A helical minibinder against bacterial chorismate mutase

The binder covers a largely helical surface of chorismate mutase, where hydrophobic side chains lie among charged ones. It is a 67-residue minibinder that meets this surface with two helices. All structures and binding outcomes described here are computed, and none has been measured.

Target sequence: MTDDIKAKLGEYRDSIDNIDAALIYMLSERFKITEKVGLFKKEYDLPPADPSREQKQIERLRELAKSAKLDPDFSEKFINFVIEEVIRNHKKIRKG

Starting binder sequence: MSIRERFIEKAKSFRRRKDEIIDEAEENGESGEELVEKLEELDDEVQEELIAFIAEGAKELAEEDEQ

Here is the predicted structure of the unmutated complex.
């Protein structure tokens, strides 16, 4: 186990910034969660996300970015990009 | 454990919690609305971890590179 894990981690350091690799792993799990949400919304005929909830998400993330000394405008753009991909996937699920 | 390894373990934990939420909803006969709400709350936690990781990860990588 340890030798195999070390080889994989070393490969990531040689090919991809360690920060980027970890972010991709978490984004992958996030998209799996939102895919399940889309499937269940289709199965149960539930409405799409509430716009007021989306606005509260953005406001909360802007506050977190400020406390982490990250530009809130950049953080909002990043999160909106991810949200748009989630919505695109949900529309695909509904039509498929 | 490095902050990278902790973050990856958190990602795996979110996967397990997603599966548990779905299994429990089936076992308990929860409505689809209740199930979706719990999954969306879990997704909110993932978003918070993404932001927190950006603030912490650069420090951990700088310390690792000194080795």
């Amino acid at each position: 186990m340890t030798d195999d894990i070390k080889a994989k981690l070393g490969e990531y350091r040689d090919s991809i910034d360690n920060i980027d690799a970890a972010l991709i792993y978490m984004l992958s799990e996030r998209f799996k969660i939102t895919e399940k949400v889309g499937l269940f919304k289709k199965e149960y005929d539930l409405p799409p996300a509430d716009p007021s909830r989306e606005q509260k998400q953005i406001e909360r993330l802007r506050e977190l970015a400020k406390s982490a000394k990250l530009d809130p405008d950049f953080s909002e753009k990043f999160i909106n990009f991810v949200i748009e991909e989630v919505i695109r996937n949900h529309k695909k699920i509904r039509k498929g | 454990m490095s902050i990278r390894e902790r973050f990856i373990e958190k990602a795996k934990s979110f996967r397990r919690r997603k599966d548990e939420i779905i299994d429990e909803a089936e076992e308990n006969g929860e409505s689809g609305e209740e199930l979706v709400e719990k999954l969306e709350e879990l997704d909110d936690e993932v978003q918070e971890e993404l932001i927190a990781f950006i603030a912490e990860g650069a420090k951990e990588l700088a310390e690792e590179d000194e080795q």

Each mutant is compared with the parent sequence, the best design up to that point. Mutated positions always belong to the binder.

The first mutant changes R to Q at position 15, in the first helix, and predicted binding is weaker. The arginine forms a salt bridge with target E29, despite the like charge of target K32 nearby. Glutamine keeps a hydrogen bond to E29, but a neutral partner seems a poorer match for that carboxylate.

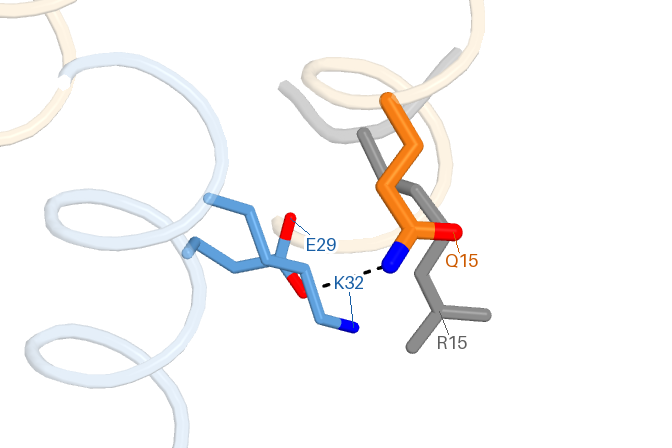
R to Q at position 15 beside target E29 and K32, with the old side chain gray, the new one orange and target residues blue. Throughout, dashed lines are the polar contacts of just the one model drawn; the text goes by what most predictions agree on, which may be fewer bonds.

Changing L to V at position 39, in the second helix, is predicted to destabilize the complex greatly. The leucine rests against target V37 and F40. Valine is shorter and less suited to helices, either of which could matter, but the mutant cannot be placed reliably on the target.

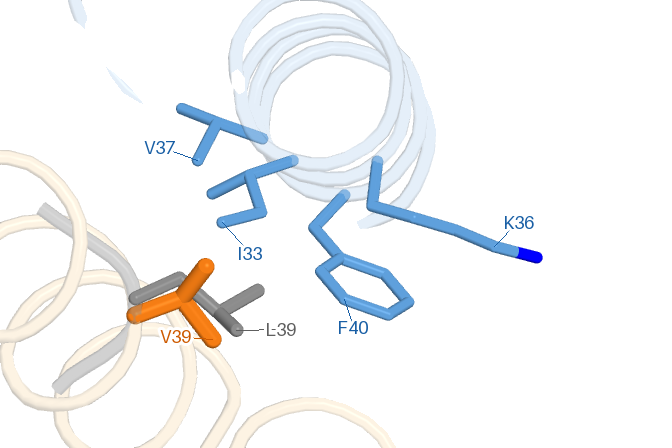
L to V at position 39, with target I33, K36, V37 and F40.

With K to R at position 18 and G to A at position 32, predicted binding is greatly reduced. In the parent sequence, the lysine lies against target I33 and the glycine grazes target Y44 and L46. No dependable structure emerges, and these contacts do not explain so large a loss.

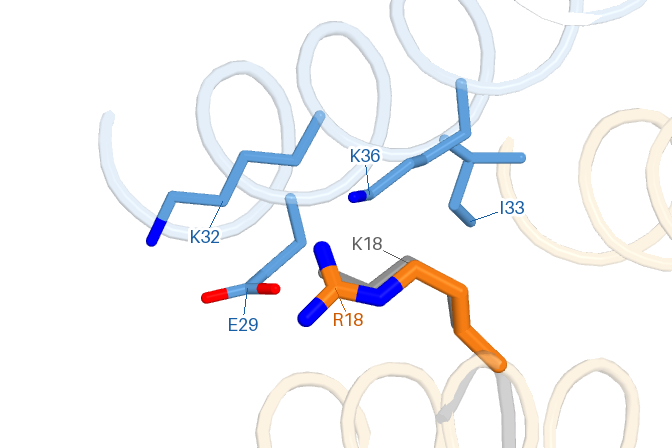
K to R at position 18, with target E29, K32, I33 and A single nearby lysine, K36.

The next mutant combines L to H at position 50 with I to V at position 54, and predicted binding is much weaker. Histidine trades the leucine's contact with target L27 for L23 while keeping M26, and valine loses the isoleucine's hold on target L70. Added polarity and shorter reach probably both suit this hydrophobic patch poorly.

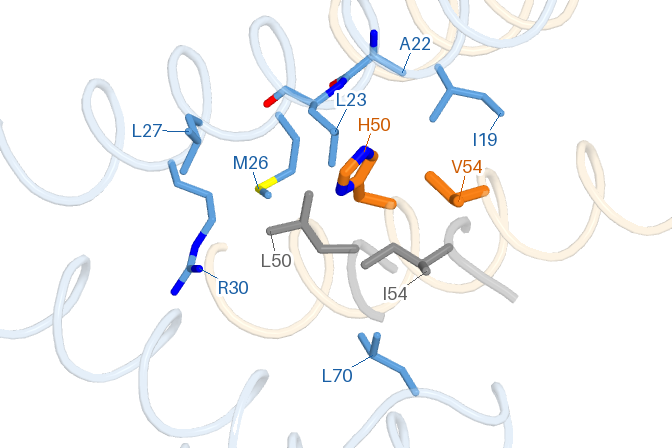
L to H at position 50 and I to V at position 54, with target residues including L23, M26, L27 and L70.

Together, V to Q at position 36 and L to Y at position 61 are predicted to impair binding severely. The valine sits against target F40, K41 and L46, and the leucine against target I19. Both replacements bring polar groups to nonpolar contacts, but the mutant's placement is too uncertain to say which matters.

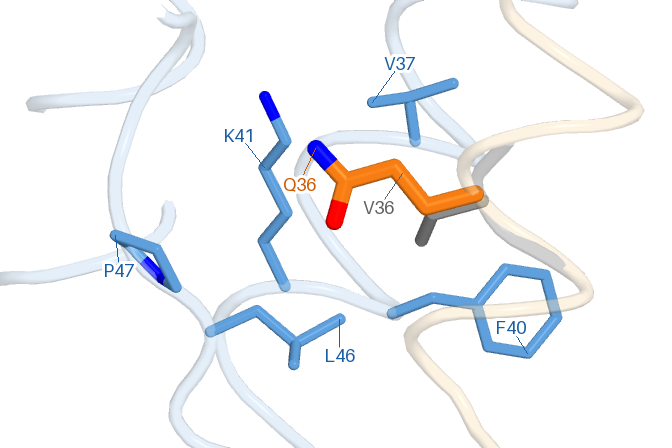
V to Q at position 36, laid onto the parent's pose, with target V37, F40, K41, L46 and P47.

Predicted binding is reduced by E to Q at position 40 with E to Y at position 48. The glutamates form salt bridges with target K41 and R60, respectively. Glutamine lies against target V37 and R53, and tyrosine against target L64, but these contacts apparently do not repay the lost charge pairing.

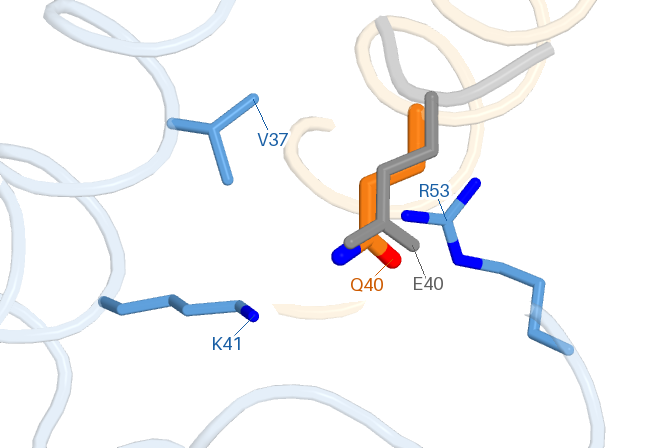
E to Q at position 40, with target V37, K41 and R53.

Changing Q to D at position 47 is predicted to stabilize the complex greatly. The glutamine's hydrogen bond to target R30 becomes a salt bridge, and the aspartate also contacts target L61 and I79. Binder D43 gives up its own bridge to R30 and settles against target I33. Position 47 thus seems a particularly good place for a negative charge, and this mutant becomes the parent sequence.

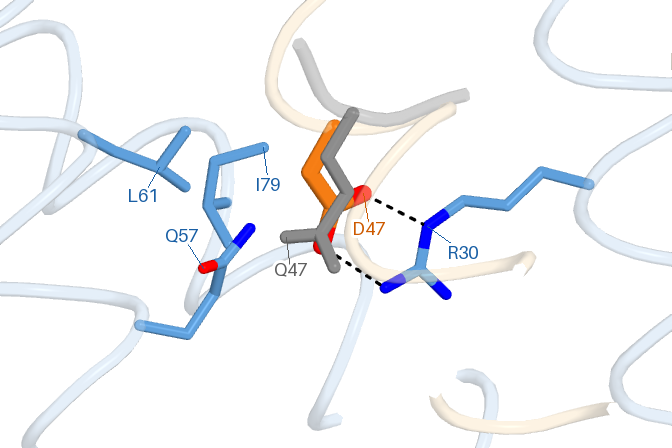
Q to D at position 47, with target R30, Q57, L61 and I79.

E to D at position 41 with V to A at position 46 gives weaker predicted binding. The aspartate gains a salt bridge to target R53, which the glutamate only brushes. Alanine, however, scarcely reaches target M26 and R30, where the valine fits closely. The lost packing may outweigh the new bridge.

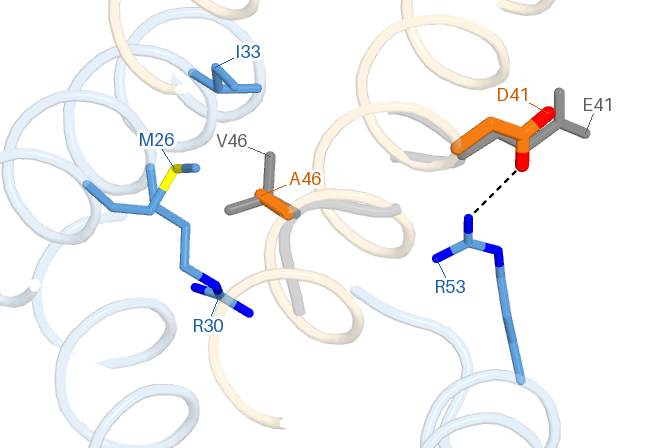
V to A at position 46 and E to D at position 41, with target M26, R30, I33 and R53.

A mutation of A to D at position 11 is predicted to impair binding severely. The alanine nestles against target Y25 and M26. Aspartate loses those contacts and brings its charge close to target E29, so repulsion and poorer packing are likely causes.

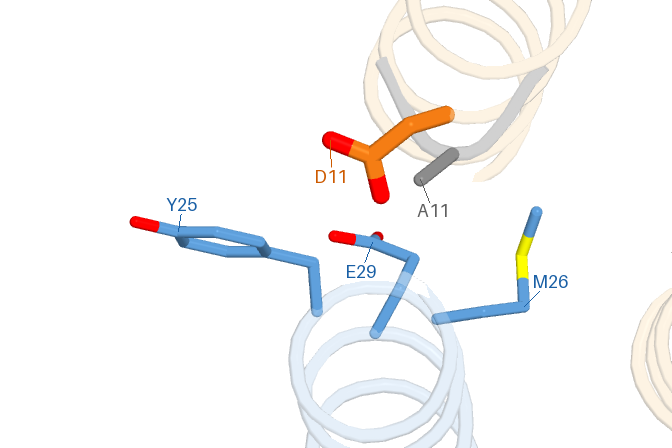
A to D at position 11, with target Y25, M26 and E29.

When L to A at position 42 accompanies D to V at position 44, predicted binding is far weaker. The leucine covers target I33, while the aspartate forms a salt bridge with target R53 and a backbone hydrogen bond with target Q57. The mutations remove bulk and charge at once, and no reliable complex is modelled to separate their effects.

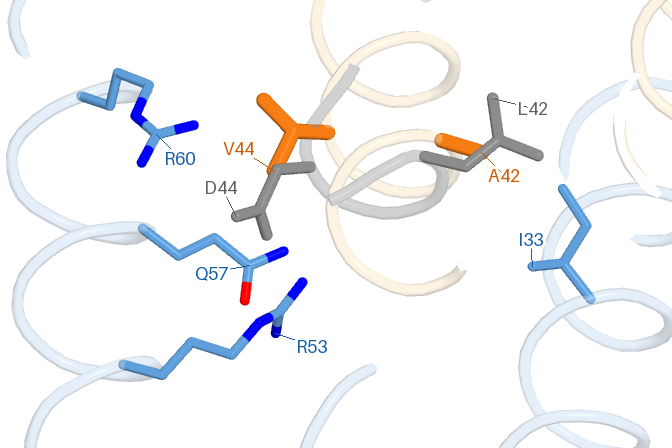
D to V at position 44 and L to A at position 42, with target I33, R53, Q57 and R60.

Combining I to S at position 51 with F to Y at position 53 is predicted to destabilize the complex greatly. The isoleucine fills a site lined by target L61, L64, A65, S75 and I79, of which serine reaches only L64. Tyrosine keeps the phenylalanine's contacts with target I19, A22 and L23, making the serine the likelier cause.

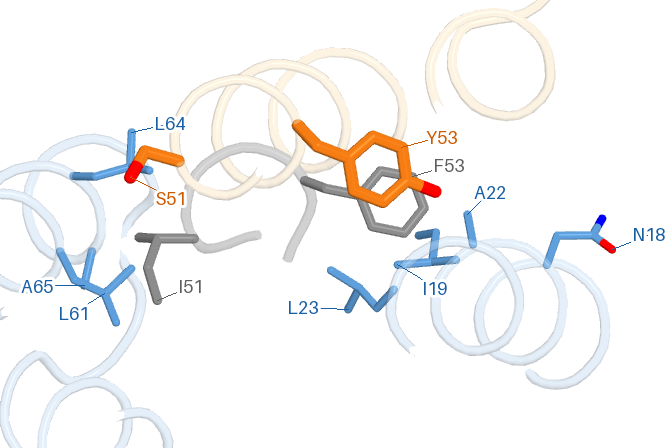
I to S at position 51 and F to Y at position 53, with target residues including I19, L23, L61 and L64.

Predicted binding falls sharply with R to Y at position 15 and L to F at position 42. Tyrosine cannot reproduce the arginine's salt bridge to target E29, and phenylalanine may be too bulky for the leucine's place against target I33. Both explanations are tentative because the mutant's position on the target is unresolved.

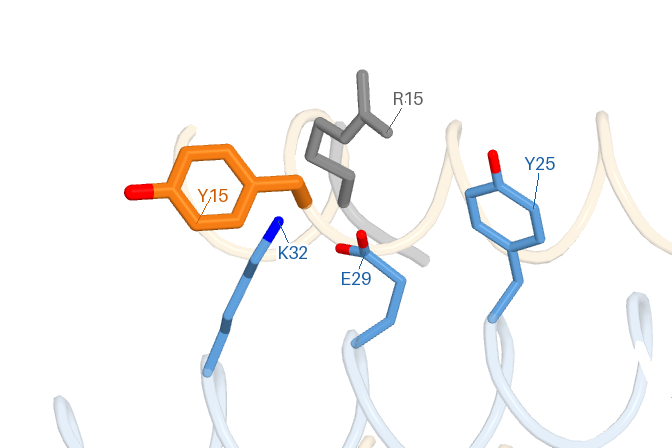
R to Y at position 15, with target Y25, E29 and K32.

G to A at position 32, this time with F to H at position 53, is predicted to impair binding. Alanine makes firmer contact with target Y44 than glycine does. The smaller, more polar histidine only skims target I19, A22 and L23, which probably explains the loss. Since a complex is still modelled with this alanine, suspicion for the earlier loss shifts toward arginine at position 18, although the parent sequences differ.

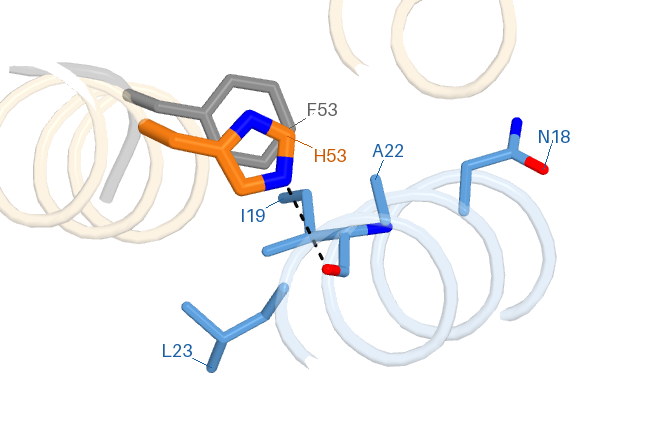
F to H at position 53, with target N18, I19, A22 and L23.

For E to S at position 40 with E to K at position 49, predicted binding is reduced. In this parent sequence, binder E40 forms salt bridges with both target K41 and R53, and serine loses them. Either residue at position 49 has only marginal contact with target M26, so position 40 seems more important.

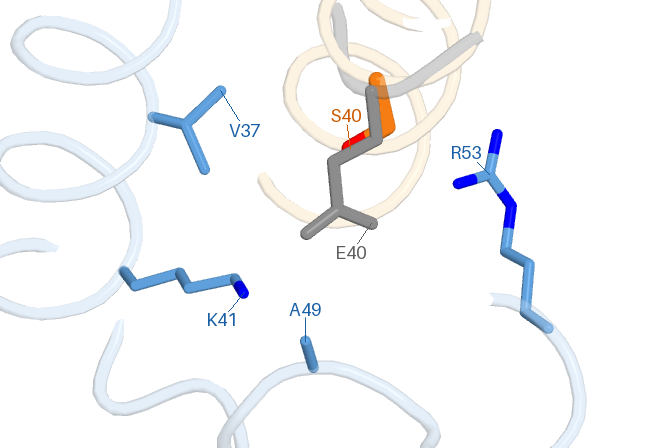
E to S at position 40, with target V37, K41, A49 and R53.

I to L at position 8 with E to N at position 40 is predicted to destabilize the complex. Leucine keeps the contact with target Y25 and adds A22. Asparagine touches target R53 but forms no salt bridge. Every neutral replacement at position 40 accompanies weaker predicted binding, which points to the charge, although none is tested alone.

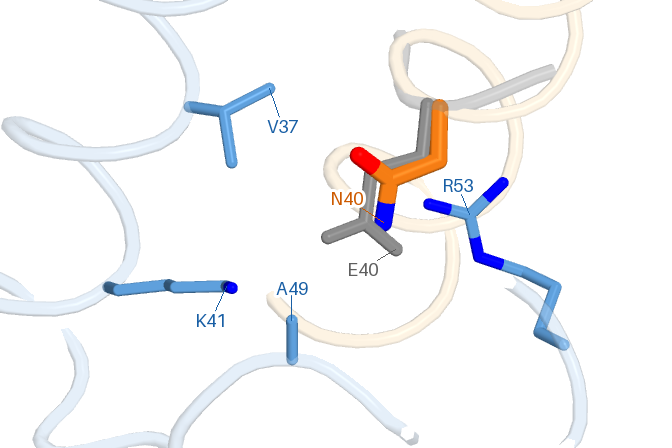
E to N at position 40, with target V37, K41, A49 and R53.

With D to I at position 43 and E to A at position 49, predicted binding is improved. Isoleucine keeps the aspartate's contacts with target R30 and I33 and adds T34. Alanine, like the glutamate, hardly meets target M26. With binder D47 already pairing with R30, a hydrophobic residue plausibly serves position 43 better, though removing the charge at position 49 may also contribute. Both mutations are kept.

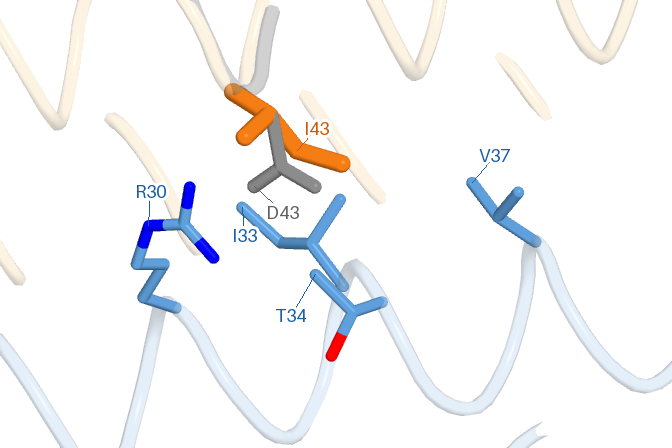
D to I at position 43, with target R30, I33, T34 and V37.

This last mutant is the best design overall. It carries D to I at position 43, Q to D at position 47 and E to A at position 49. Its interface is modelled with confidence, and predicted binding is much stronger than for the starting design.

Final binder sequence: MSIRERFIEKAKSFRRRKDEIIDEAEENGESGEELVEKLEELIDEVDEALIAFIAEGAKELAEEDEQ

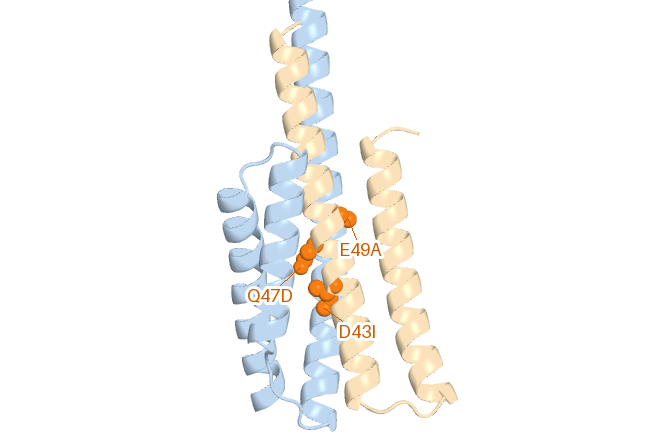
The final complex, with the target pale blue, the binder pale orange and side chains that differ from the start as orange spheres.

The predictions favor a binder that covers this target's hydrophobic patches and complements its charges. Single mutations give the clearest support: binder D47 for target R30, binder R15 for target E29, leucine at position 39 against target V37 and F40, and alanine over aspartate at position 11.

Paired mutations suggest the rest. In the binder, the predictions favor acidic residues at positions 40, 44 and 48, facing target K41, R53 and R60. They also favor well-fitted aliphatic side chains at positions 36, 42, 43, 46, 50, 51 and 54, and phenylalanine at position 53. The changes to avoid are shortening these hydrophobic residues or making them polar, neutralizing the salt bridges, and placing a negative charge beside target E29.